The target is a YolD-like family protein from Bacillaceae, and the binder is an antibody Fv made of a heavy variable domain (VH) and a light variable domain (VL), each numbered sequentially along its own chain.

Target sequence: MAHDRGSIKWTSLMIPEHVELLKRTWEELERKQKPMIDEQRQEEINVKLQMALKDALTVEIQYFENHDYHKVKGKIGNIDLQNKHIKIVDHCLPLENIIDVYVD

Starting design, the first parent sequence: VH: QVQLVESGGGVVQPGRSLRLSCAASGFTFSKNRMHWVRQAPGKGLEWVAVIRRDENKKSYIESVKGRFTISRDNSKNTLYLQMNSLRVEDTAVYYCALSDPLLLTGLENWGQGTLVTVSS VL: DVVMTQSPLSLAVTLGQPASISCRSTQSSLSKYGYINVNWFQQRPGQSPRRLIYKGTDRDSGVPDRFSGSESGTDFTLKISRVEAEDVGLYYCMQDFRGIATFGQGTKVEIK

In silico complex, binder last:
Amino acid sequence: MAHDRGSIKWTSLMIPEHVELLKRTWEELERKQKPMIDEQRQEEINVKLQMALKDALTVEIQYFENHDYHKVKGKIGNIDLQNKHIKIVDHCLPLENIIDVYVD
Amino acid sequence: QVQLVESGGGVVQPGRSLRLSCAASGFTFSKNRMHWVRQAPGKGLEWVAVIRRDENKKSYIESVKGRFTISRDNSKNTLYLQMNSLRVEDTAVYYCALSDPLLLTGLENWGQGTLVTVSS
Amino acid sequence: DVVMTQSPLSLAVTLGQPASISCRSTQSSLSKYGYINVNWFQQRPGQSPRRLIYKGTDRDSGVPDRFSGSESGTDFTLKISRVEAEDVGLYYCMQDFRGIATFGQGTKVEIK
């Protein structure tokens, strides 16, 4: 996470530095934890991804990135098992970050 | 680079016990399934057991159930096979291998094996 | 129970000629999705096994392109387009289903 790391400003109020600290604290409180996927669920996800690639199916992928959940919908372009990434639309997602897959 | 080194093999009499170890390095041990695969002299490969990322989730071939116990110590990156009530037909080279459940891949890396000889 | 059946069990090949090894699974663990996770292994004399092919068709890193895998239903094939002296050894197919590995009987490849 990149925050403004400019010079320390001290005043009787120290308002700019207090605002940045409060902003950082708020962002940390909103952060979510990456869920743990058991092995059976992981295998189901991987089978769906490979089926969708083989049959050129449209999928919606839920993934975890930057402490939150995200979704992307489209067709899978490539699954790179050696580097553990998947390409879908304009996204390159680590396989370990994929939480769920829905096939249309 | 992935490295798996088995140890603990030797010559034992039937009915006795032996404990095999597999020291692992070069990968995240706790994220992988760990397997034992054996090969009797002049014979083919026979899968023996797996322990999953959840160390309570184990599977064995039928012929070793109740006699062999697979276990792991993730803090030491070590896989174990406790072999009790050994029989002559357990004589084999025992290999340690890994698989990553994330990838639907199987046994992508193997150790060099350790020989267990069960004879009177 | 899954059974993997290899054919032939022994194969003598002239250097530079192609070789083909077949493997059949009695059951698809992924038949709902039309997918079976099949791997091929090479064991050179005196060495531990080495994976050549995973996912039926994908070569592992460092495996020469003369090795190829193909699949049709529950039938799987390993081909060596041009056998070299270093290809002597045992070859196994293997199906992985939920962490349980099932090997074929093995195929011995020799140079005649």

Every structure and every verdict on binding here is computed from a modelled interface, not measured.

The first step joins two edits, VH L104I in CDR-H3 and VL N37P in CDR-L1. In the parent sequence, L104 lies against the target's E43, N46 and V47, while N37 has no lasting contact with the target. Predicted affinity falls, and the parent sequence stays as it is. The model finds no binding arrangement it can trust, so there are no new contacts to read. Leucine and isoleucine are equally greasy, so any fault in that swap would probably lie in shape rather than polarity.

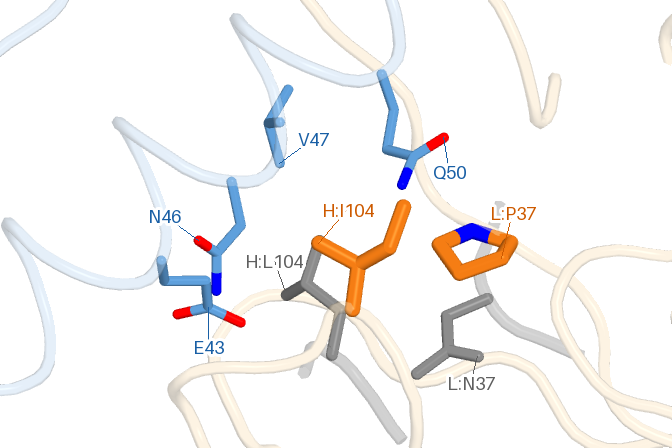
VH L104I and VL N37P near the target's E43, N46, V47 and Q50, with old side chains in gray, new ones in orange and target residues in blue. These views use one predicted model apiece and draw its polar contacts as dashes; the discussion ignores those that don't recur across predictions.

The next step stays on the light chain with VL Y35N, in CDR-L1, and VL G99Q, in CDR-L3. Y35 packs against the target's Q50 and hydrogen-bonds to it; G99 only grazes the target's E43. The predicted effect is negative, and the parent sequence is kept. Again no reliable pose emerges. Asparagine is much smaller than tyrosine and lacks its ring, which may cost the contact with Q50, but the two edits cannot be separated here.

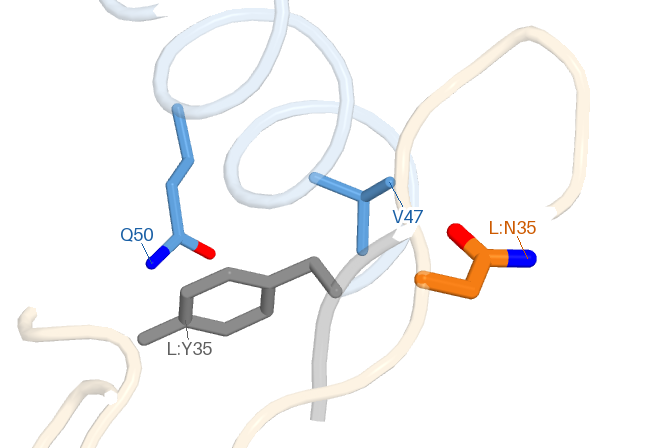
VL Y35N beside the target's V47 and Q50.

Three heavy-chain edits follow: VH E55G in CDR-H2, with S99E and L102F in CDR-H3. E55 and S99 have no lasting contact with the target. L102 packs on the target's Q42, L95 and E96, and its backbone hydrogen-bonds to N46. This combination decreases predicted affinity, so the parent sequence does not change. With no dependable pose, the contacts cannot say which edit matters. One possible cost is the new negative charge of E99, since this face of the target is rich in glutamates.

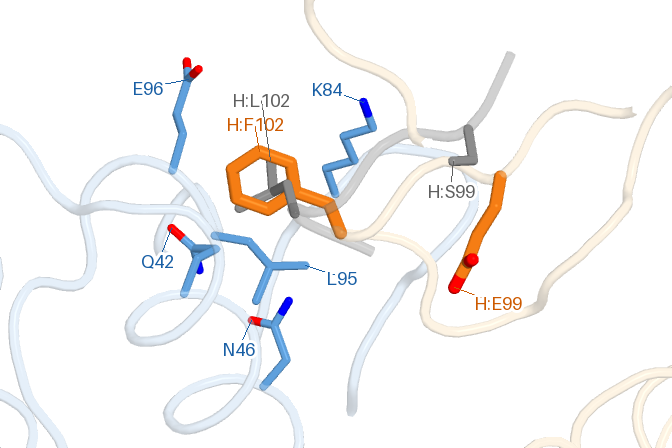
VH L102F and S99E near the target's Q42, N46, K84, L95 and E96.

VH L104I and VL N37P now return, joined by VL S29Y in CDR-L1. L104 has the contacts described before, and neither S29 nor N37 holds onto the target. Predicted affinity rises, and the triple edit becomes the new parent sequence. I104 now packs on the target's N46, Q50 and L81, and VL R98 gains a salt bridge with E43. Some contacts go, including the hydrogen bond from VL Y35 to Q50. Because the same pair without S29Y does worse than the same parent, Y29 appears to make the difference in this setting. It has no lasting contact of its own, so its help is presumably indirect.

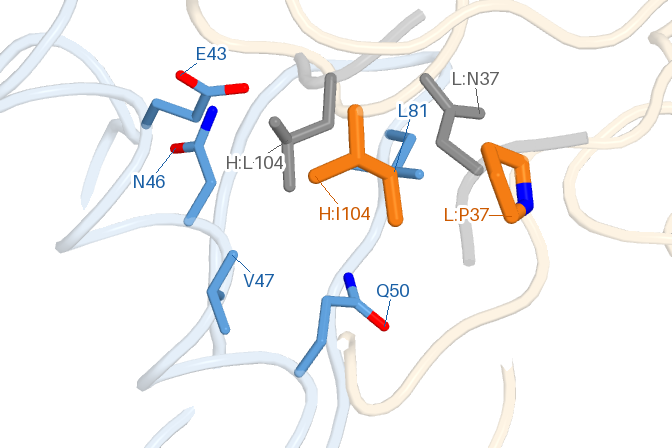
VH L104I and VL N37P near the target's E43, N46, V47, Q50 and L81.

The following step places two polar residues in CDR-H3, VH L102Q and I104S. In the parent sequence, L102 packs on the target's Q42 and E96, and I104 on N46, Q50 and L81. The predicted effect is strongly negative, and the parent sequence stands. The model offers no credible pose. A likely reason is the loss of nonpolar surface at both positions, although the step does not show how much each edit contributes.

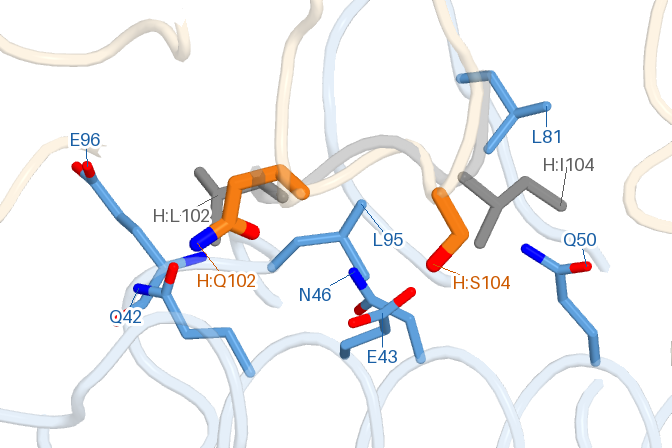
VH L102Q and I104S near the target's Q42, E43, N46, Q50, L81, L95 and E96.

Next come VH P101Q and L102Y, in CDR-H3, with VL R98K, in CDR-L3. P101 packs on the target's E39 and makes a backbone hydrogen bond to N46, L102 packs on Q42 and E96, and R98 forms a salt bridge with E43. Predicted affinity decreases, leaving the parent sequence in place. Q101 keeps only the backbone hydrogen bond, Y102 shifts to Q42, K84 and L95, and K98 loses its hold on E43. VH L103 also comes away from K84. The lost contacts fit the result, but no single edit can be blamed.

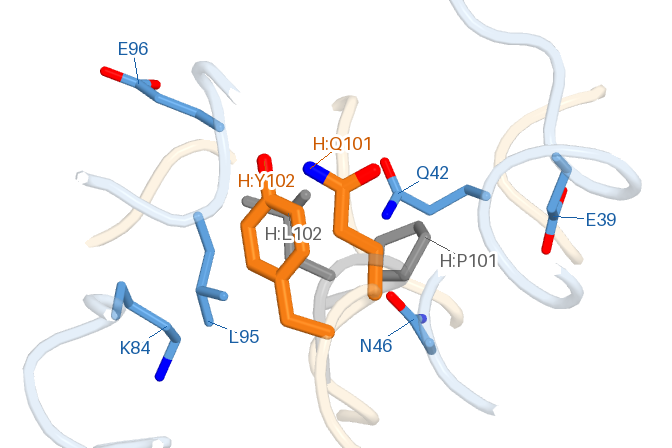
VH L102Y and P101Q near the target's E39, Q42, N46, K84, L95 and E96.

CDR-L3 is edited again with VL F97L/G99Q. F97 only brushes the target's E43, and G99 has no lasting contact. The predicted effect is positive, and the pair joins the parent sequence. Q99 now packs on E43 and hydrogen-bonds to it, and VL L30 settles against K54, while R98 gives up its salt bridge with E43. Glutamine can offer a polar side chain where glycine has none, which probably helps, though the share due to F97L is unknown.

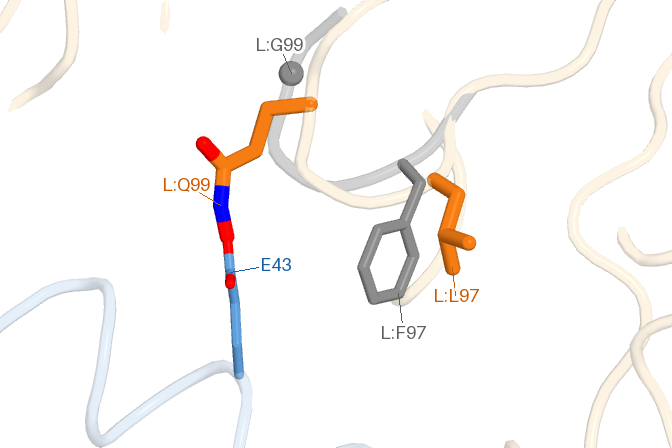
VL G99Q and F97L beside the target's E43.

VH E55G and L102F are then tried together, without S99E. E55 has no lasting contact with the target, and L102 packs on the target's L95 and E96. Predicted affinity falls sharply, and the parent sequence is retained. Yet F102 touches L95 and E96 and adds Q42, while G55 touches nothing. The contacts do not explain the drop; they show only that keeping a greasy side chain in place is not enough.

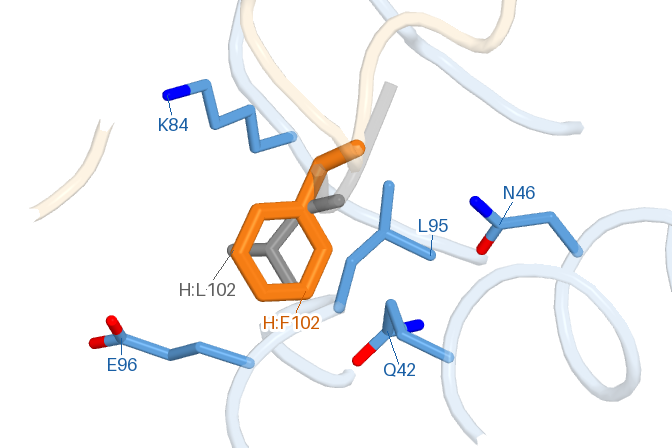
VH L102F near the target's Q42, N46, K84, L95 and E96.

VH D54N, in CDR-H2, and VL S61N, in CDR-L2, make up the next step. D54 has no lasting contact at this stage, and S61 just reaches the target's Q82. Predicted affinity is essentially unchanged, and the edits are not carried forward. N61 does gain a hydrogen bond to Q82, while N54 still touches nothing. One more polar contact, perhaps at the rim and open to water, may add little.

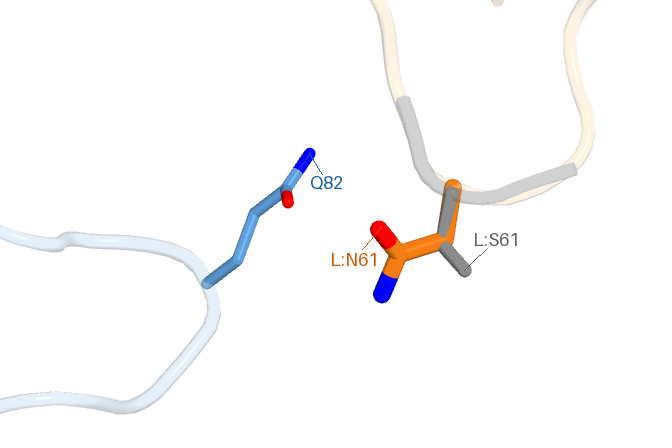
VL S61N beside the target's Q82.

Attention turns to CDR-H1 and CDR-L1 with VH R33F and VL G34V. R33 packs on the target's E39 and forms a salt bridge with it; G34 skims Q50, M51 and K54. Predicted affinity drops by a large margin, so the parent sequence holds. No trustworthy pose is returned. Phenylalanine has no charge to pair with E39, a plausible cause, but G34V may also contribute.

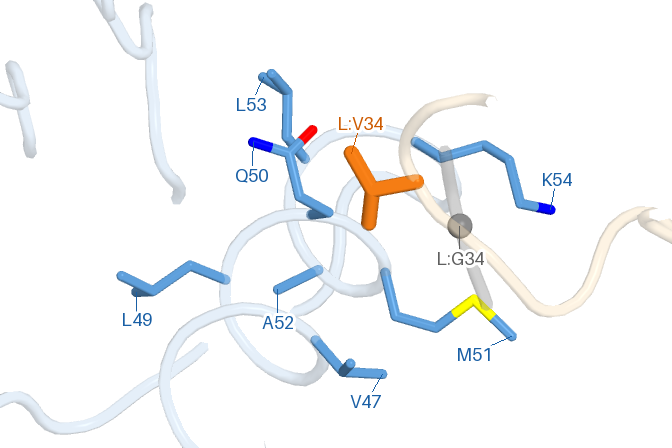
VL G34V laid onto the earlier design's pose, near the target's V47, L49, Q50, M51, A52, L53 and K54.

Two small changes come next, VL G56A in CDR-L2 and VL D96E in CDR-L3. Neither original residue has a lasting contact with the target. Predicted affinity increases, and both edits enter the parent sequence. A56 and E96 also touch nothing. Elsewhere, VH K57 gains a salt bridge with the target's D38, and the backbone of VL R98 hydrogen-bonds to E43. Against that, VH R53 loses its salt bridge with E39, VH D54 now sits near E39 with the same charge, and VL Y54 leaves L81. How such distant edits would cause these shifts is not clear from the contacts.

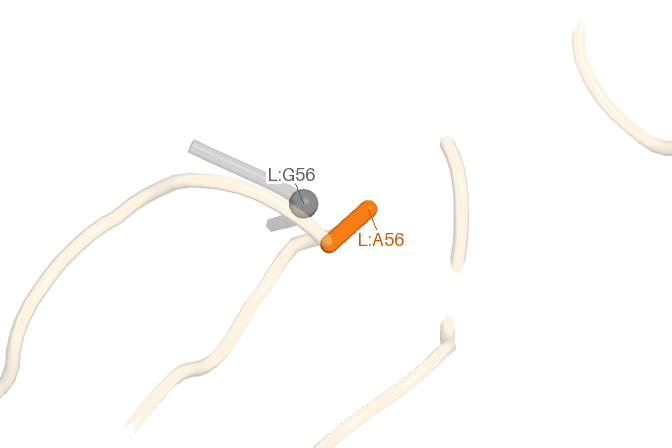
VL G56A, with no target residue close enough to be drawn.

The next step combines VH R33K with VL K32V and Y33I in CDR-L1. R33 packs on and pairs with the target's E39; K32 and Y33 make only marginal contact around V47 and M51, with Y33 also near Q50. The predicted effect is heavily negative, and the parent sequence remains. The pose is again unreliable. Lysine keeps the positive charge, so if R33K is at fault, charge alone does not replace arginine; the light-chain edits could equally be responsible.

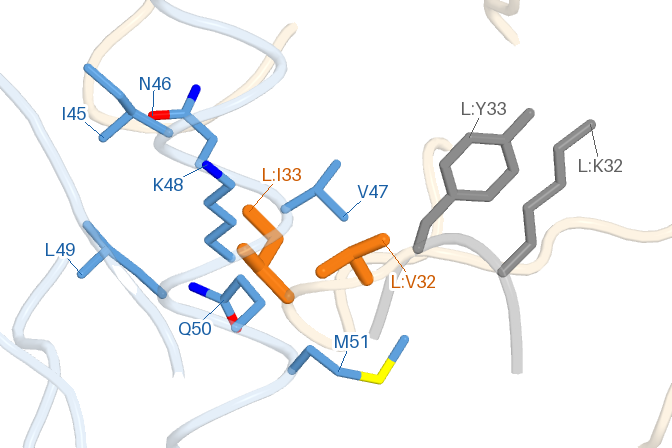
VL K32V and Y33I laid onto the earlier design's pose, near the target's I45, N46, V47, K48, L49, Q50 and M51.

Three more CDR-L1 edits are grouped as VL L30S/Y35N/V38L. L30 lightly meets the target's M51 and K54, Y35 packs on Q50, and V38 has no lasting contact. Predicted affinity falls steeply, and the parent sequence is unchanged. None of the new residues holds onto the target. VL K55 gains a hydrogen bond to Q50 and VH R53 regains its salt bridge with E39, but VH I104 loses L81. Losing the bulk of Y35 and L30 is a likely contributor.

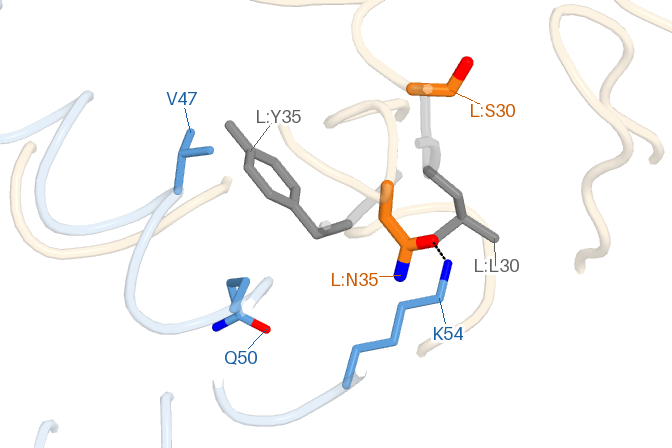
VL Y35N and L30S near the target's V47, Q50 and K54.

VL L30S/Y35N is then tested without V38L. The old contacts are the same: L30 beside the target's M51 and K54, Y35 on Q50. Again the predicted effect is strongly negative, and the parent sequence stays. This time no pose can be trusted. V38L is therefore not needed for the loss, which fits the idea that replacing two larger side chains with small polar ones is costly.

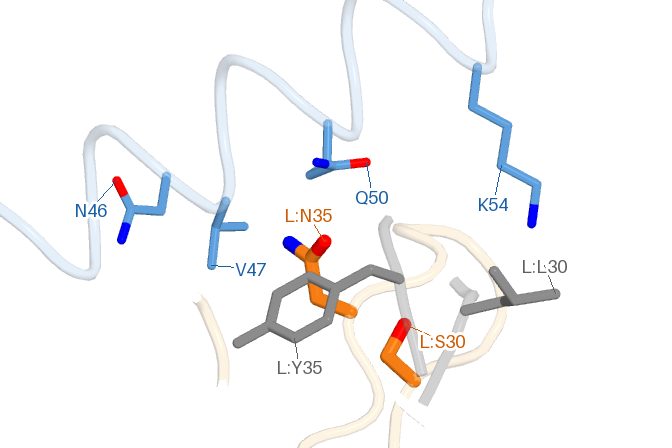
VL Y35N and L30S near the target's N46, V47, Q50 and K54.

VH R33Y and D54N form the next pair. R33 packs on the target's E39 and forms a salt bridge with it, while D54 now packs on D38 and lies close to E39, a like charge. Predicted affinity decreases greatly, and the parent sequence is kept. No dependable pose results. Relieving the repulsion at D54 does not rescue the pair, and the loss of arginine's charge at position 33 is the likelier cause.

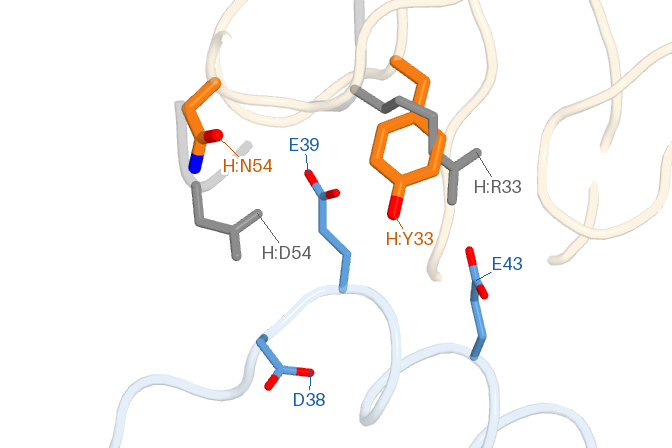
VH R33Y and D54N near the target's D38, E39 and E43.

That was the last step. The best design is the parent sequence it leaves standing, with VH L104I and VL S29Y, N37P, G56A, D96E, F97L and G99Q. Its predicted affinity is far above that of the starting design, though the model is only moderately confident in the interface.

Final design: VH: QVQLVESGGGVVQPGRSLRLSCAASGFTFSKNRMHWVRQAPGKGLEWVAVIRRDENKKSYIESVKGRFTISRDNSKNTLYLQMNSLRVEDTAVYYCALSDPLLITGLENWGQGTLVTVSS VL: DVVMTQSPLSLAVTLGQPASISCRSTQSYLSKYGYIPVNWFQQRPGQSPRRLIYKATDRDSGVPDRFSGSESGTDFTLKISRVEAEDVGLYYCMQELRQIATFGQGTKVEIK

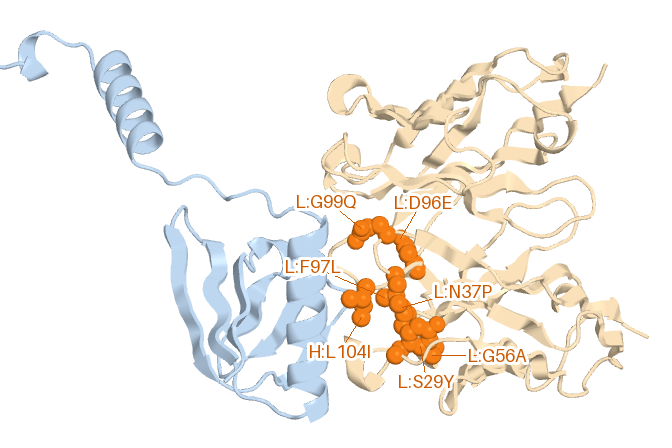
The whole final complex, with the target in pale blue, the binder in pale orange and the side chains that differ from the start as orange spheres.

The predictions favor a binder that sets positive charge against the target's acidic residues and nonpolar side chains in CDR-H3 against its helices and L81. In VH, K31 pairs with E96, K57 with D38, and R33 with E39, while R52 and R53 also lie on E39. Arginine looks best at 33: phenylalanine, lysine and tyrosine all accompany large losses, though always with other edits. D100 supplies the opposite charge for K84.

At VH 102, leucine is favored: phenylalanine, tyrosine and glutamine all appear in losing combinations, never alone. At VH 104, isoleucine works in the best design, and serine is best avoided, with the same caution. In VL, Y35 appears worth keeping against Q50, since every combination containing Y35N does worse. Near E43, Q99 offers a useful polar contact, and R98 supports it through its backbone. Finally, S29Y, G56A and D96E are reminders that edits without direct contacts can accompany predicted gains.